Researcher: The target is an Smr domain from Ruminococcus, with this sequence: MYSRTIDLHGMTVAEARRAMLALLKSCPASVREIEVIHGSHSGQALLRYVRVELKHPRISRKILGLNNGVTILELK

The starting antibody Fv, numbered sequentially along each chain, is: VH: QLQLQESGPGLVKPSETLTLTCTVSGGSVSSKNSAWVWIRQPPGKGLEWIGHISYNGYTNYNPSLKSRVTVSVDTSKNQFSLKLNSVAATDTALYYCARASKISSSWAIDIWGQGTLVTVSS VL: QSALTQPASVSGSPGQSITISCTGTSSNIGGFDDVSWYQQHPGKAPELMIYKVSERPSGVSDRFSGSKSGNTASLTISGLQAEDEADYYCSSADFDNNIVFGGGTKLTVL

Predicted starting complex, target first:
Amino acid sequence: MYSRTIDLHGMTVAEARRAMLALLKSCPASVREIEVIHGSHSGQALLRYVRVELKHPRISRKILGLNNGVTILELK
Amino acid sequence: QLQLQESGPGLVKPSETLTLTCTVSGGSVSSKNSAWVWIRQPPGKGLEWIGHISYNGYTNYNPSLKSRVTVSVDTSKNQFSLKLNSVAATDTALYYCARASKISSSWAIDIWGQGTLVTVSS
Amino acid sequence: QSALTQPASVSGSPGQSITISCTGTSSNIGGFDDVSWYQQHPGKAPELMIYKVSERPSGVSDRFSGSKSGNTASLTISGLQAEDEADYYCSSADFDNNIVFGGGTKLTVL
């Protein structure tokens, strides 16, 4: 399986940070992308966290695409 | 083979509403991992994104046009449309409809219509 | 002005390599890999040449290559041919999912 999806809607940034780091830690090397659903309608805290603040050694690229509620993380 | 064809008026008077329609053939406007895009190019100038609507209904518009623009989908006719209110001479341009699709883990505008010239003149 | 800065024109001779630059900010090219390049011949619609910084769609010659460093993306065309004479636009998504274009570069093959 090359991809995973995680839905951060309704989380605080602190909750989202914990969820994302846990996912990145547990993700098998065969997983090459994570689709992160974070929304855009109720402020931009989650969007900013995922797109700007989130850093991790496995993340090789961030792809925004044309869907402003989603960010794609390409993994090493 | 997916193809896109713009249709609409070639001449619109100032202050009126410009409506353009793009007919999708060889594919579905509801296709997963697609977004339907409007782009314009004033004569002799560069490309300007107007707005788009994704297959799951998310819209995004150029901030400079946002107050005047609506992009919509008509699944029964397999079309998507642009509505631009209160046009002025500066809205004179070649208007393209286009498809953006997810390619691997990325999005790109991979299919373009031929473009239709719209002149705003009294 | 355009959100992405390109030179207005570049030129080269048949067989040479040329590079077209596209400079943005950390909110677009620097932070994200939604970078694409489009070729537009006179009177024609644009055609996708490069996506995801460096990837070629099927049917595009391997003479076209893309890269980025910091806030600047580059399109390199090797082995210039007469049919490469066209306008070239870079494009990126920005932080707010706006699609932004460069102002365009006219390539002349001398």
């Amino acid at each position: 399986m090359y991809s995973r999806t995680i839905d951060l809607h309704g989380m605080t940034v602190a909750e989202a940070r914990r969820a994302m780091l846990a996912l990145l830690k547990s993700c098998p090397a065969s997983v090459r992308e994570i689709e992160v659903i974070h929304g855009s309608h109720s402020g931009q805290a989650l969007l900013r966290y995922v797109r700007v603040e989130l850093k991790h050694p496995r993340i090789s690229r961030k792809i925004l695409g044309l869907n402003n509620g989603v960010t794609i993380l390409e993994l090493k | 083979q997916l193809q896109l064809q713009e249709s609409g008026p070639g001449l619109v008077k100032p202050s009126e509403t410009l409506t353009l329609t793009c007919t999708v053939s060889g594919g579905s406007v509801s296709s997963k991992n697609s977004a339907w895009v409007w782009i314009r190019q004033p004569p002799g100038k560069g490309l300007e994104w107007i707005g788009h609507i994704s297959y799951n209904g998310y819209t995004n518009y150029n901030p400079s046009l946002k107050s005047r623009v609506t992009v919509s989908v008509d699944t029964s006719k397999n079309q998507f449309s642009l509505k631009l209110n209160s046009v002025a001479a500066t809205d004179t341009a070649l208007y393209y409809c286009a498809r953006a699709s997810k390619i691997s883990s990325s999005w790109a505008i991979d299919i373009w219509g031929q473009g239709t010239l719209v002149t705003v003149s009294s | 002005q355009s959100a992405l800065t390109q030179p207005a024109s570049v030129s080269g001779s048949p067989g040479q390599s040329i590079t077209i630059s596209c400079t943005g900010t950390s909110s677009n090219i620097g932070g994200f890999d939604d970078v694409s390049w489009y070729q537009q011949h006179p009177g024609k619609a644009p055609e996708l040449m490069i996506y995801k910084v460096s990837e070629r769609p099927s049917g595009v010659s391997d003479r076209f290559s893309g890269s980025k460093s910091g806030n600047t993306a580059s399109l390199t065309i090797s082995g210039l041919q007469a049919e490469d004479e066209a306008d070239y636009y870079c494009s990126s998504a920005d932080f707010d999912n706006n699609i932004v274009f460069g102002g365009g570069t006219k390539l002349t093959v001398l």

Where is the site?

Modeller: It centres on the target's strand and loop from Arg61 to Asn68, flanked by a helix bearing Arg51 and strands bearing Glu33, Ile72 and Glu74. All structures and binding effects here are computed, not measured.

Researcher: What does heavy-chain Ser105→Lys do with light-chain Asp34→Leu?

Modeller: This mutant is predicted to be damaging. In CDR-H3, lysine trades a hydrogen bond with target Glu74 for a salt bridge with Glu33. In CDR-L1, leucine cannot make aspartate's hydrogen bonds to the target backbone at Leu64 and Gly65, a loss that may outweigh the bridge.

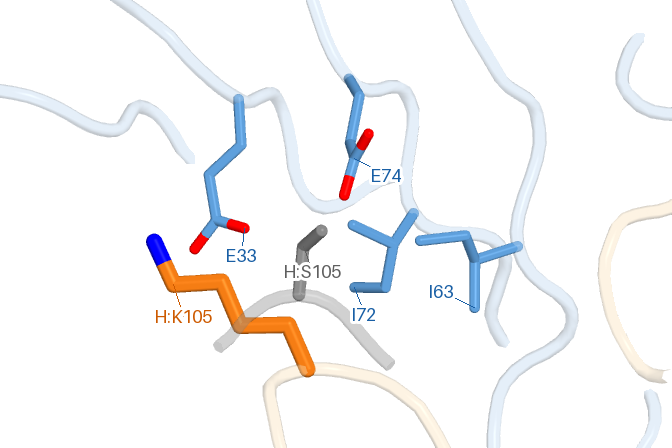
Heavy-chain Ser105→Lys, old side chain gray and new orange, with target Glu33 and Glu74 in blue. These views use one predicted model apiece and draw its polar contacts as dashes; the description keeps to bonds found in a majority of the models.

Researcher: And heavy-chain Ser105→Val with Ser106→Leu?

Modeller: Also damaging, by prediction. Valine lies against target Glu33, Ile63 and Ile72, while leucine keeps serine's contact with Ile63. The hydrogen bond to target Glu74 disappears, and nonpolar packing may be poor compensation beside two carboxylates.

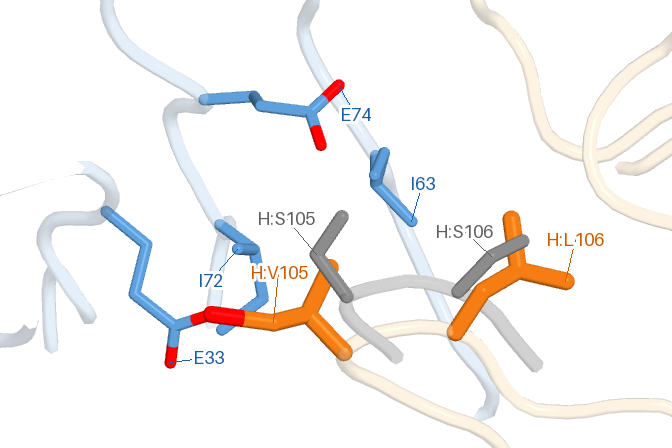
Heavy-chain Ser105→Val and Ser106→Leu beside target Glu33, Ile63, Ile72 and Glu74.

Researcher: What about light-chain Lys52→Val with Phe95→Tyr?

Modeller: They are predicted to be tolerated, so the start remains the current lead. In CDR-L2, valine gives up a salt bridge with target Glu74 but removes a like charge near Arg61, effects that may cancel. In CDR-L3, tyrosine loses phenylalanine's packing against the target helix but keeps the backbone hydrogen bond to Arg51.

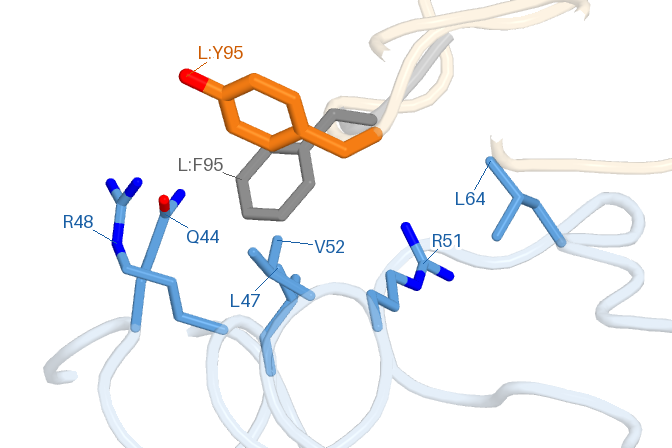
Light-chain Phe95→Tyr with target Leu47, Arg48, Arg51 and Val52.

Researcher: Light-chain Asp33→Glu with Lys52→Gln?

Modeller: That pair is predicted to be damaging. Glutamate, in CDR-L1, gains a salt bridge with target Arg61, but glutamine only grazes the strand. Target Glu74 loses its bonds to both the lysine and heavy-chain Ser105, which may contribute.

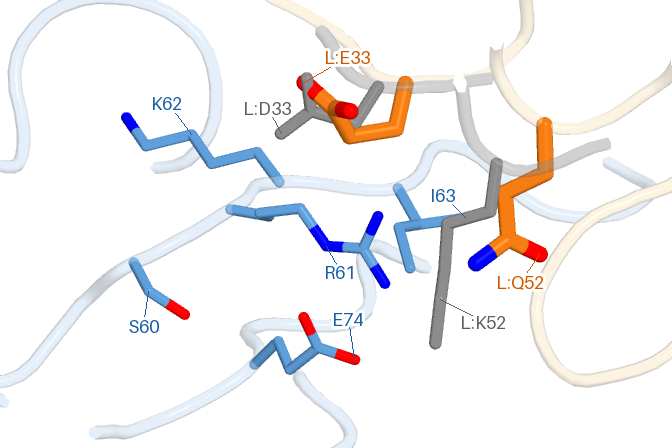
Light-chain Asp33→Glu and Lys52→Gln near target Arg61, Ile63 and Glu74.

Researcher: How does light-chain Gly31→Leu fare with Asp33→Gln?

Modeller: It is predicted to be severely damaging. Originally, glycine brushes target Lys62 and aspartate pairs with its backbone. The mutant cannot be placed reliably on the target, so contacts offer no explanation.

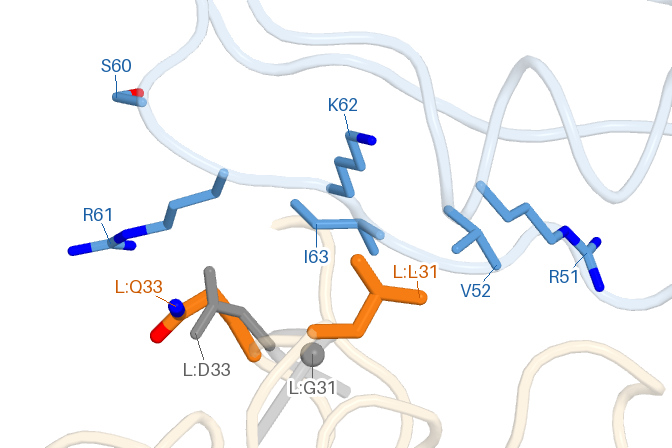
Light-chain Gly31→Leu and Asp33→Gln with target Arg61 and Lys62.

Researcher: And heavy-chain His52→Trp with Ala100→Ile?

Modeller: These are predicted to be tolerated, without gain, and are not kept. Tryptophan in CDR-H2 and isoleucine in CDR-H3 both press against target Leu66, but histidine's hydrogen bond to its backbone goes, as do light-chain bonds to that loop. Added packing may merely offset lost bonding.

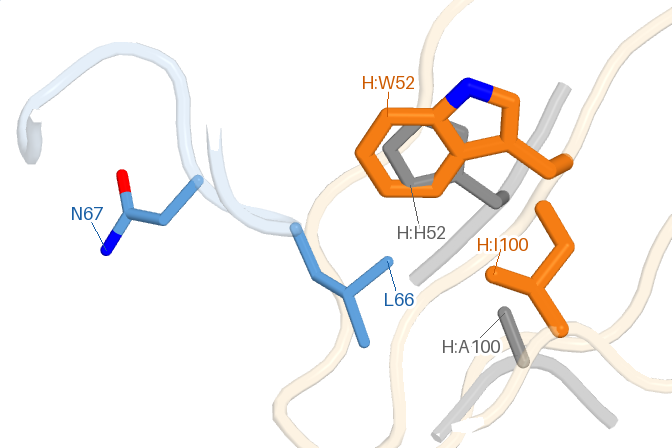
Heavy-chain His52→Trp and Ala100→Ile around target Leu66 and Asn67.

Researcher: What does heavy-chain Ser105→Arg do?

Modeller: It is predicted to be strongly advantageous and becomes the current lead. Arginine replaces the hydrogen bond to target Glu74 with a salt bridge to Glu33, and lies against Ile63 and Ile72. Charge plus packing probably suits this patch. Lysine made the bridge and valine the isoleucine contacts, though each came with another substitution, which clouds comparison.

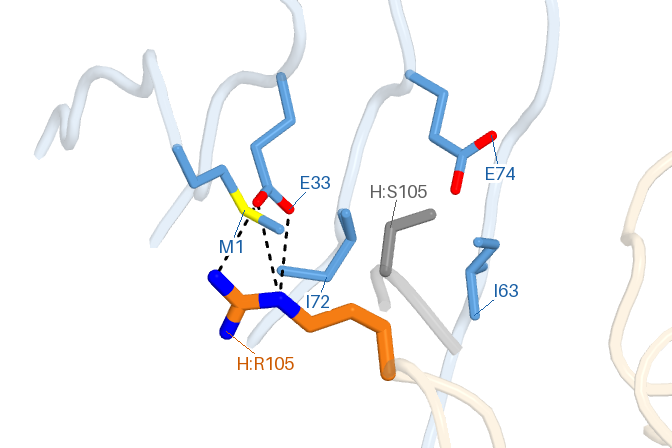
Heavy-chain Ser105→Arg among target Glu33, Ile63, Ile72 and Glu74.

Researcher: On that background, light-chain Asn97→Thr?

Modeller: This CDR-L3 substitution is predicted to be very damaging. Threonine still hydrogen-bonds to target Arg51 and adds a bond to Asn68, but loses the one to Gly65's backbone. Asparagine's longer amide side chain may be needed to reach it.

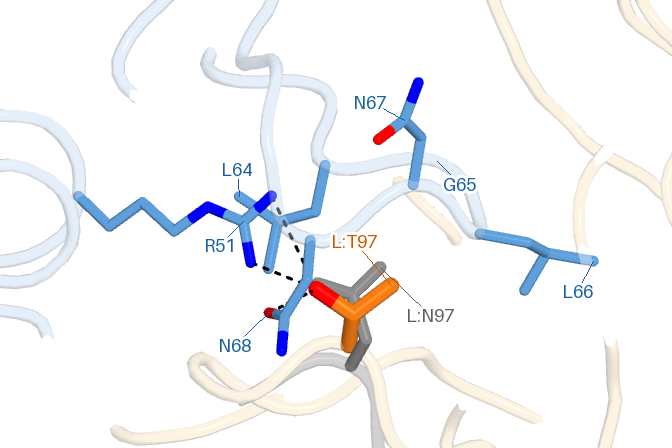
Light-chain Asn97→Thr with target Arg51, Gly65 and Asn68.

Researcher: What about light-chain Phe95→Tyr alone?

Modeller: It is predicted to be tolerated, and phenylalanine stays. Tyrosine hydrogen-bonds to target Arg48 and still touches Val52, but no longer packs against Leu47 or Arg48, apparently an even exchange.

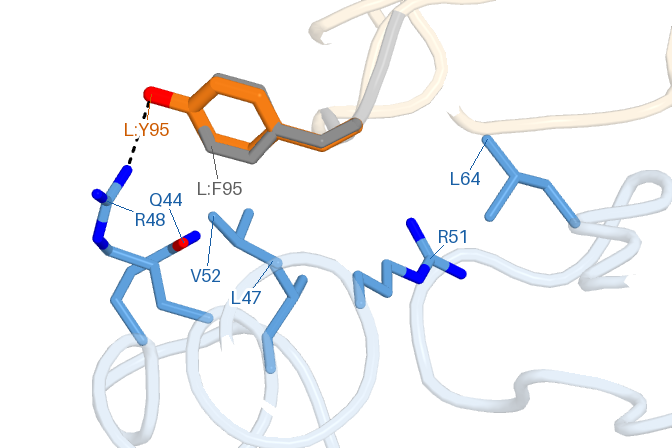
Light-chain Phe95→Tyr beside target Leu47, Arg48 and Val52.

Researcher: And light-chain Ala93→Trp?

Modeller: Tryptophan is predicted to be damaging at this CDR-L3 position. Like alanine, it hardly reaches target Leu64, while contacts shift elsewhere, with heavy-chain Arg105 leaving target Ile72. The bulky ring may disturb its neighbours without adding useful packing.

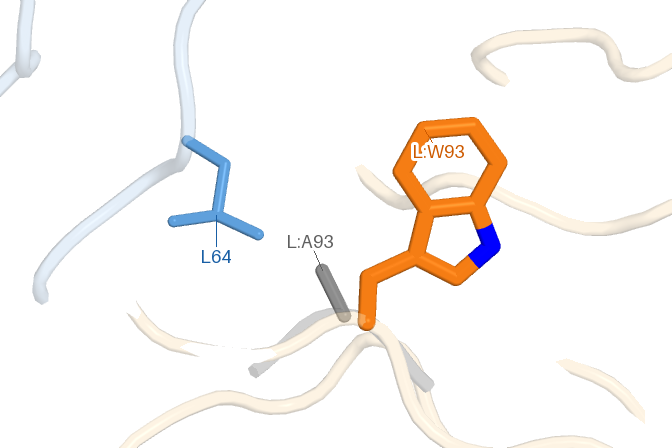
Light-chain Ala93→Trp near target Leu64.

Researcher: Light-chain Phe32→Tyr with Asp33→Glu?

Modeller: This CDR-L1 pair is predicted to be tolerated, leaving the current lead unchanged. Tyrosine adds a hydrogen bond to target Arg51's backbone, and glutamate preserves the salt bridge that aspartate now makes with Arg61. Light-chain Asn97 exchanges its bonds to target Arg51 and Gly65 for one to Asn68, perhaps cancelling any gain.

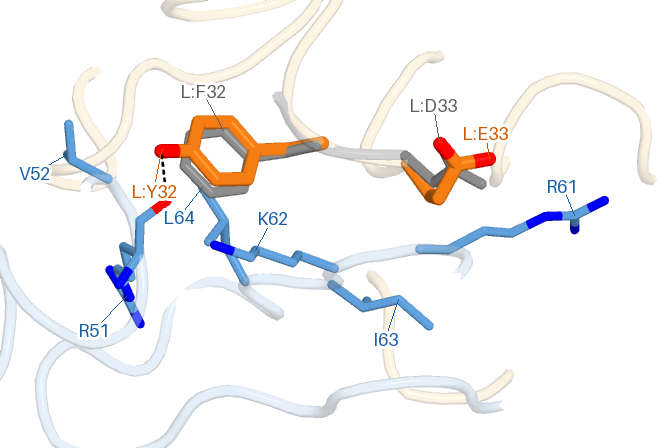
Light-chain Phe32→Tyr and Asp33→Glu with target Arg51, Arg61 and Lys62.

Researcher: How about light-chain Ser54→Asn with Asp96→Asn?

Modeller: Together they are predicted to be advantageous, and both are carried forward. Position 54, in CDR-L2, has no lasting target contact either way, and position 96, in CDR-L3, hydrogen-bonds to target Gln44 before and after. The contacts do not explain the gain.

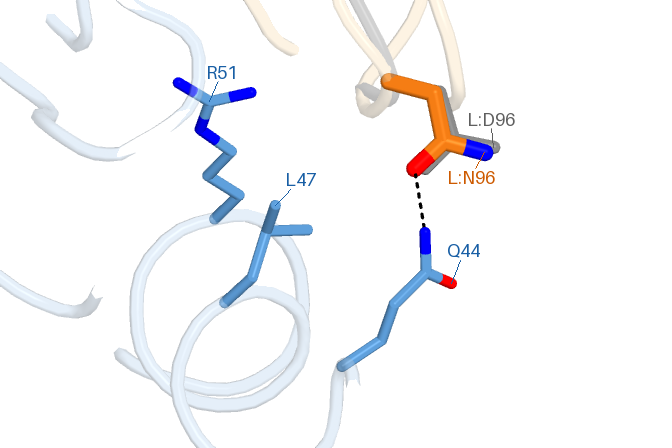
Light-chain Asp96→Asn beside target Gln44, Leu47 and Arg51.

Researcher: What happens with heavy-chain Arg105→Ser?

Modeller: The reversal is predicted to be strongly damaging. Serine regains its bond to target Glu74 but gives up the Glu33 salt bridge and Ile72 packing, supporting the inference that these matter.

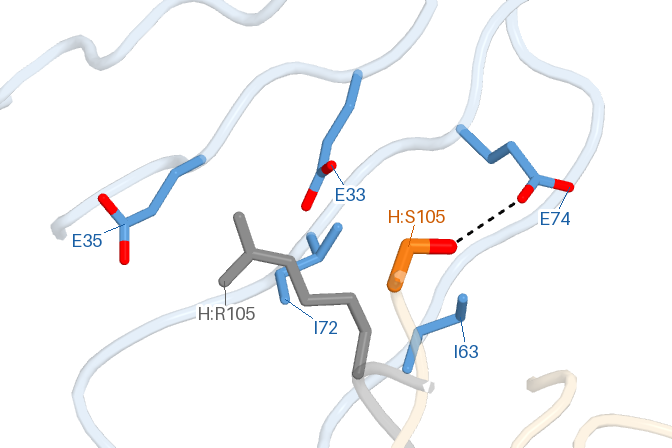
Heavy-chain Arg105→Ser with target Glu33, Ile72 and Glu74.

Researcher: And heavy-chain Tyr58→Ser with Ser106→Tyr?

Modeller: Severely damaging, the prediction says. In CDR-H2, Tyr58 rests against target His41, Asn67 and Asn68, whereas serine makes no stable contact. The new tyrosine meets target Ile63, but neighbouring heavy-chain Arg105 leaves target Ile72. Either substitution could be responsible.

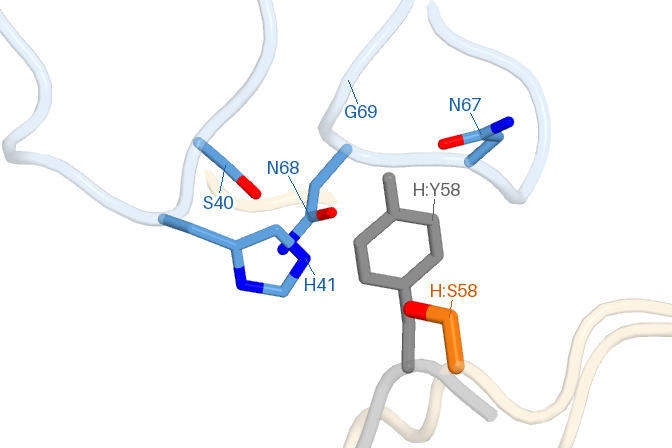
Heavy-chain Tyr58→Ser near target His41, Asn67 and Asn68.

Researcher: Heavy-chain Trp107→Tyr with light-chain Ala93→Leu?

Modeller: This mutant is predicted to be advantageous and becomes the current lead. In CDR-H3, the smaller ring keeps target Leu66 but releases Gly65, while leucine packs against Leu64 and Gly65, where alanine offered little. The pair may fit around the loop better, though neither can be credited alone.

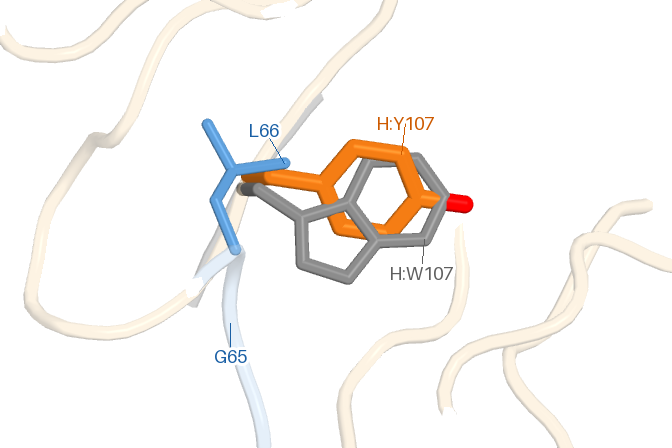
Heavy-chain Trp107→Tyr with target Gly65 and Leu66.

Researcher: What about heavy-chain Tyr58→Thr with light-chain Asn96→Gln?

Modeller: They are predicted to be tolerated, with no gain, and are not kept. Threonine retains only target Asn68 among tyrosine's partners, and glutamine preserves the bond to Gln44. A new hydrogen bond from heavy-chain Ser54 to target Leu66's backbone may compensate for the missing ring.

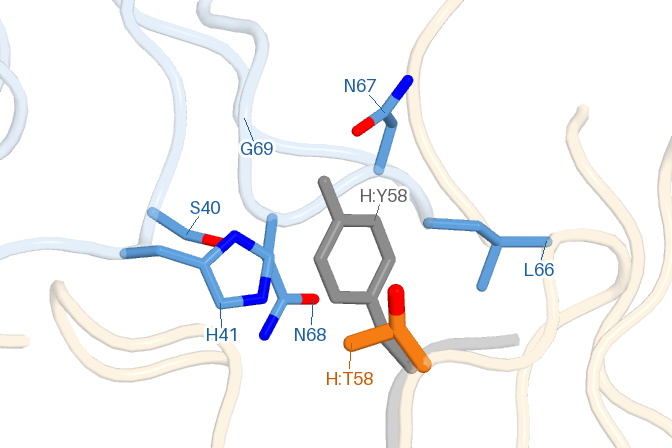
Heavy-chain Tyr58→Thr beside target His41, Asn67 and Asn68.

Researcher: Which design comes out best?

Modeller: The one with heavy-chain Ser105→Arg and Trp107→Tyr, plus light-chain Ser54→Asn, Ala93→Leu and Asp96→Asn. It is predicted to be far better than the start, with a confidently modelled interface.

Its sequence is: VH: QLQLQESGPGLVKPSETLTLTCTVSGGSVSSKNSAWVWIRQPPGKGLEWIGHISYNGYTNYNPSLKSRVTVSVDTSKNQFSLKLNSVAATDTALYYCARASKISRSYAIDIWGQGTLVTVSS VL: QSALTQPASVSGSPGQSITISCTGTSSNIGGFDDVSWYQQHPGKAPELMIYKVNERPSGVSDRFSGSKSGNTASLTISGLQAEDEADYYCSSLDFNNNIVFGGGTKLTVL

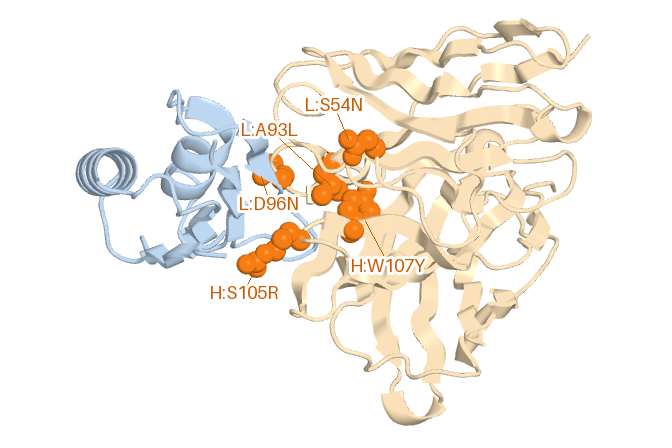
The final complex, target pale blue and binder pale orange, with side chains that differ from the start as orange spheres.

Researcher: So what does this target want from a binder?

Modeller: Most clearly, the predictions favor arginine at heavy-chain 105, long and positive, to meet target Glu33 and Ile72. Around the target's Leu64 to Asn68 loop, they favor side chains that hydrogen-bond to backbone, light-chain Asp34 and Asn97, alongside packing from light-chain Leu93 and heavy-chain Tyr107 and Tyr58, where threonine can also serve. Phenylalanine or tyrosine at light-chain 32 and 95 suits the target helix. An acid at light-chain 33 meets target Arg61, and an amide at light-chain 96 meets target Gln44.

The predictions disfavor serine at heavy-chain 105, threonine at light-chain 97 and tryptophan at light-chain 93. Paired substitutions also suggest caution about making light-chain 34 or heavy-chain 105 nonpolar, enlarging heavy-chain 106, shrinking heavy-chain 58 to serine, or altering light-chain Gly31 and Asp33 together.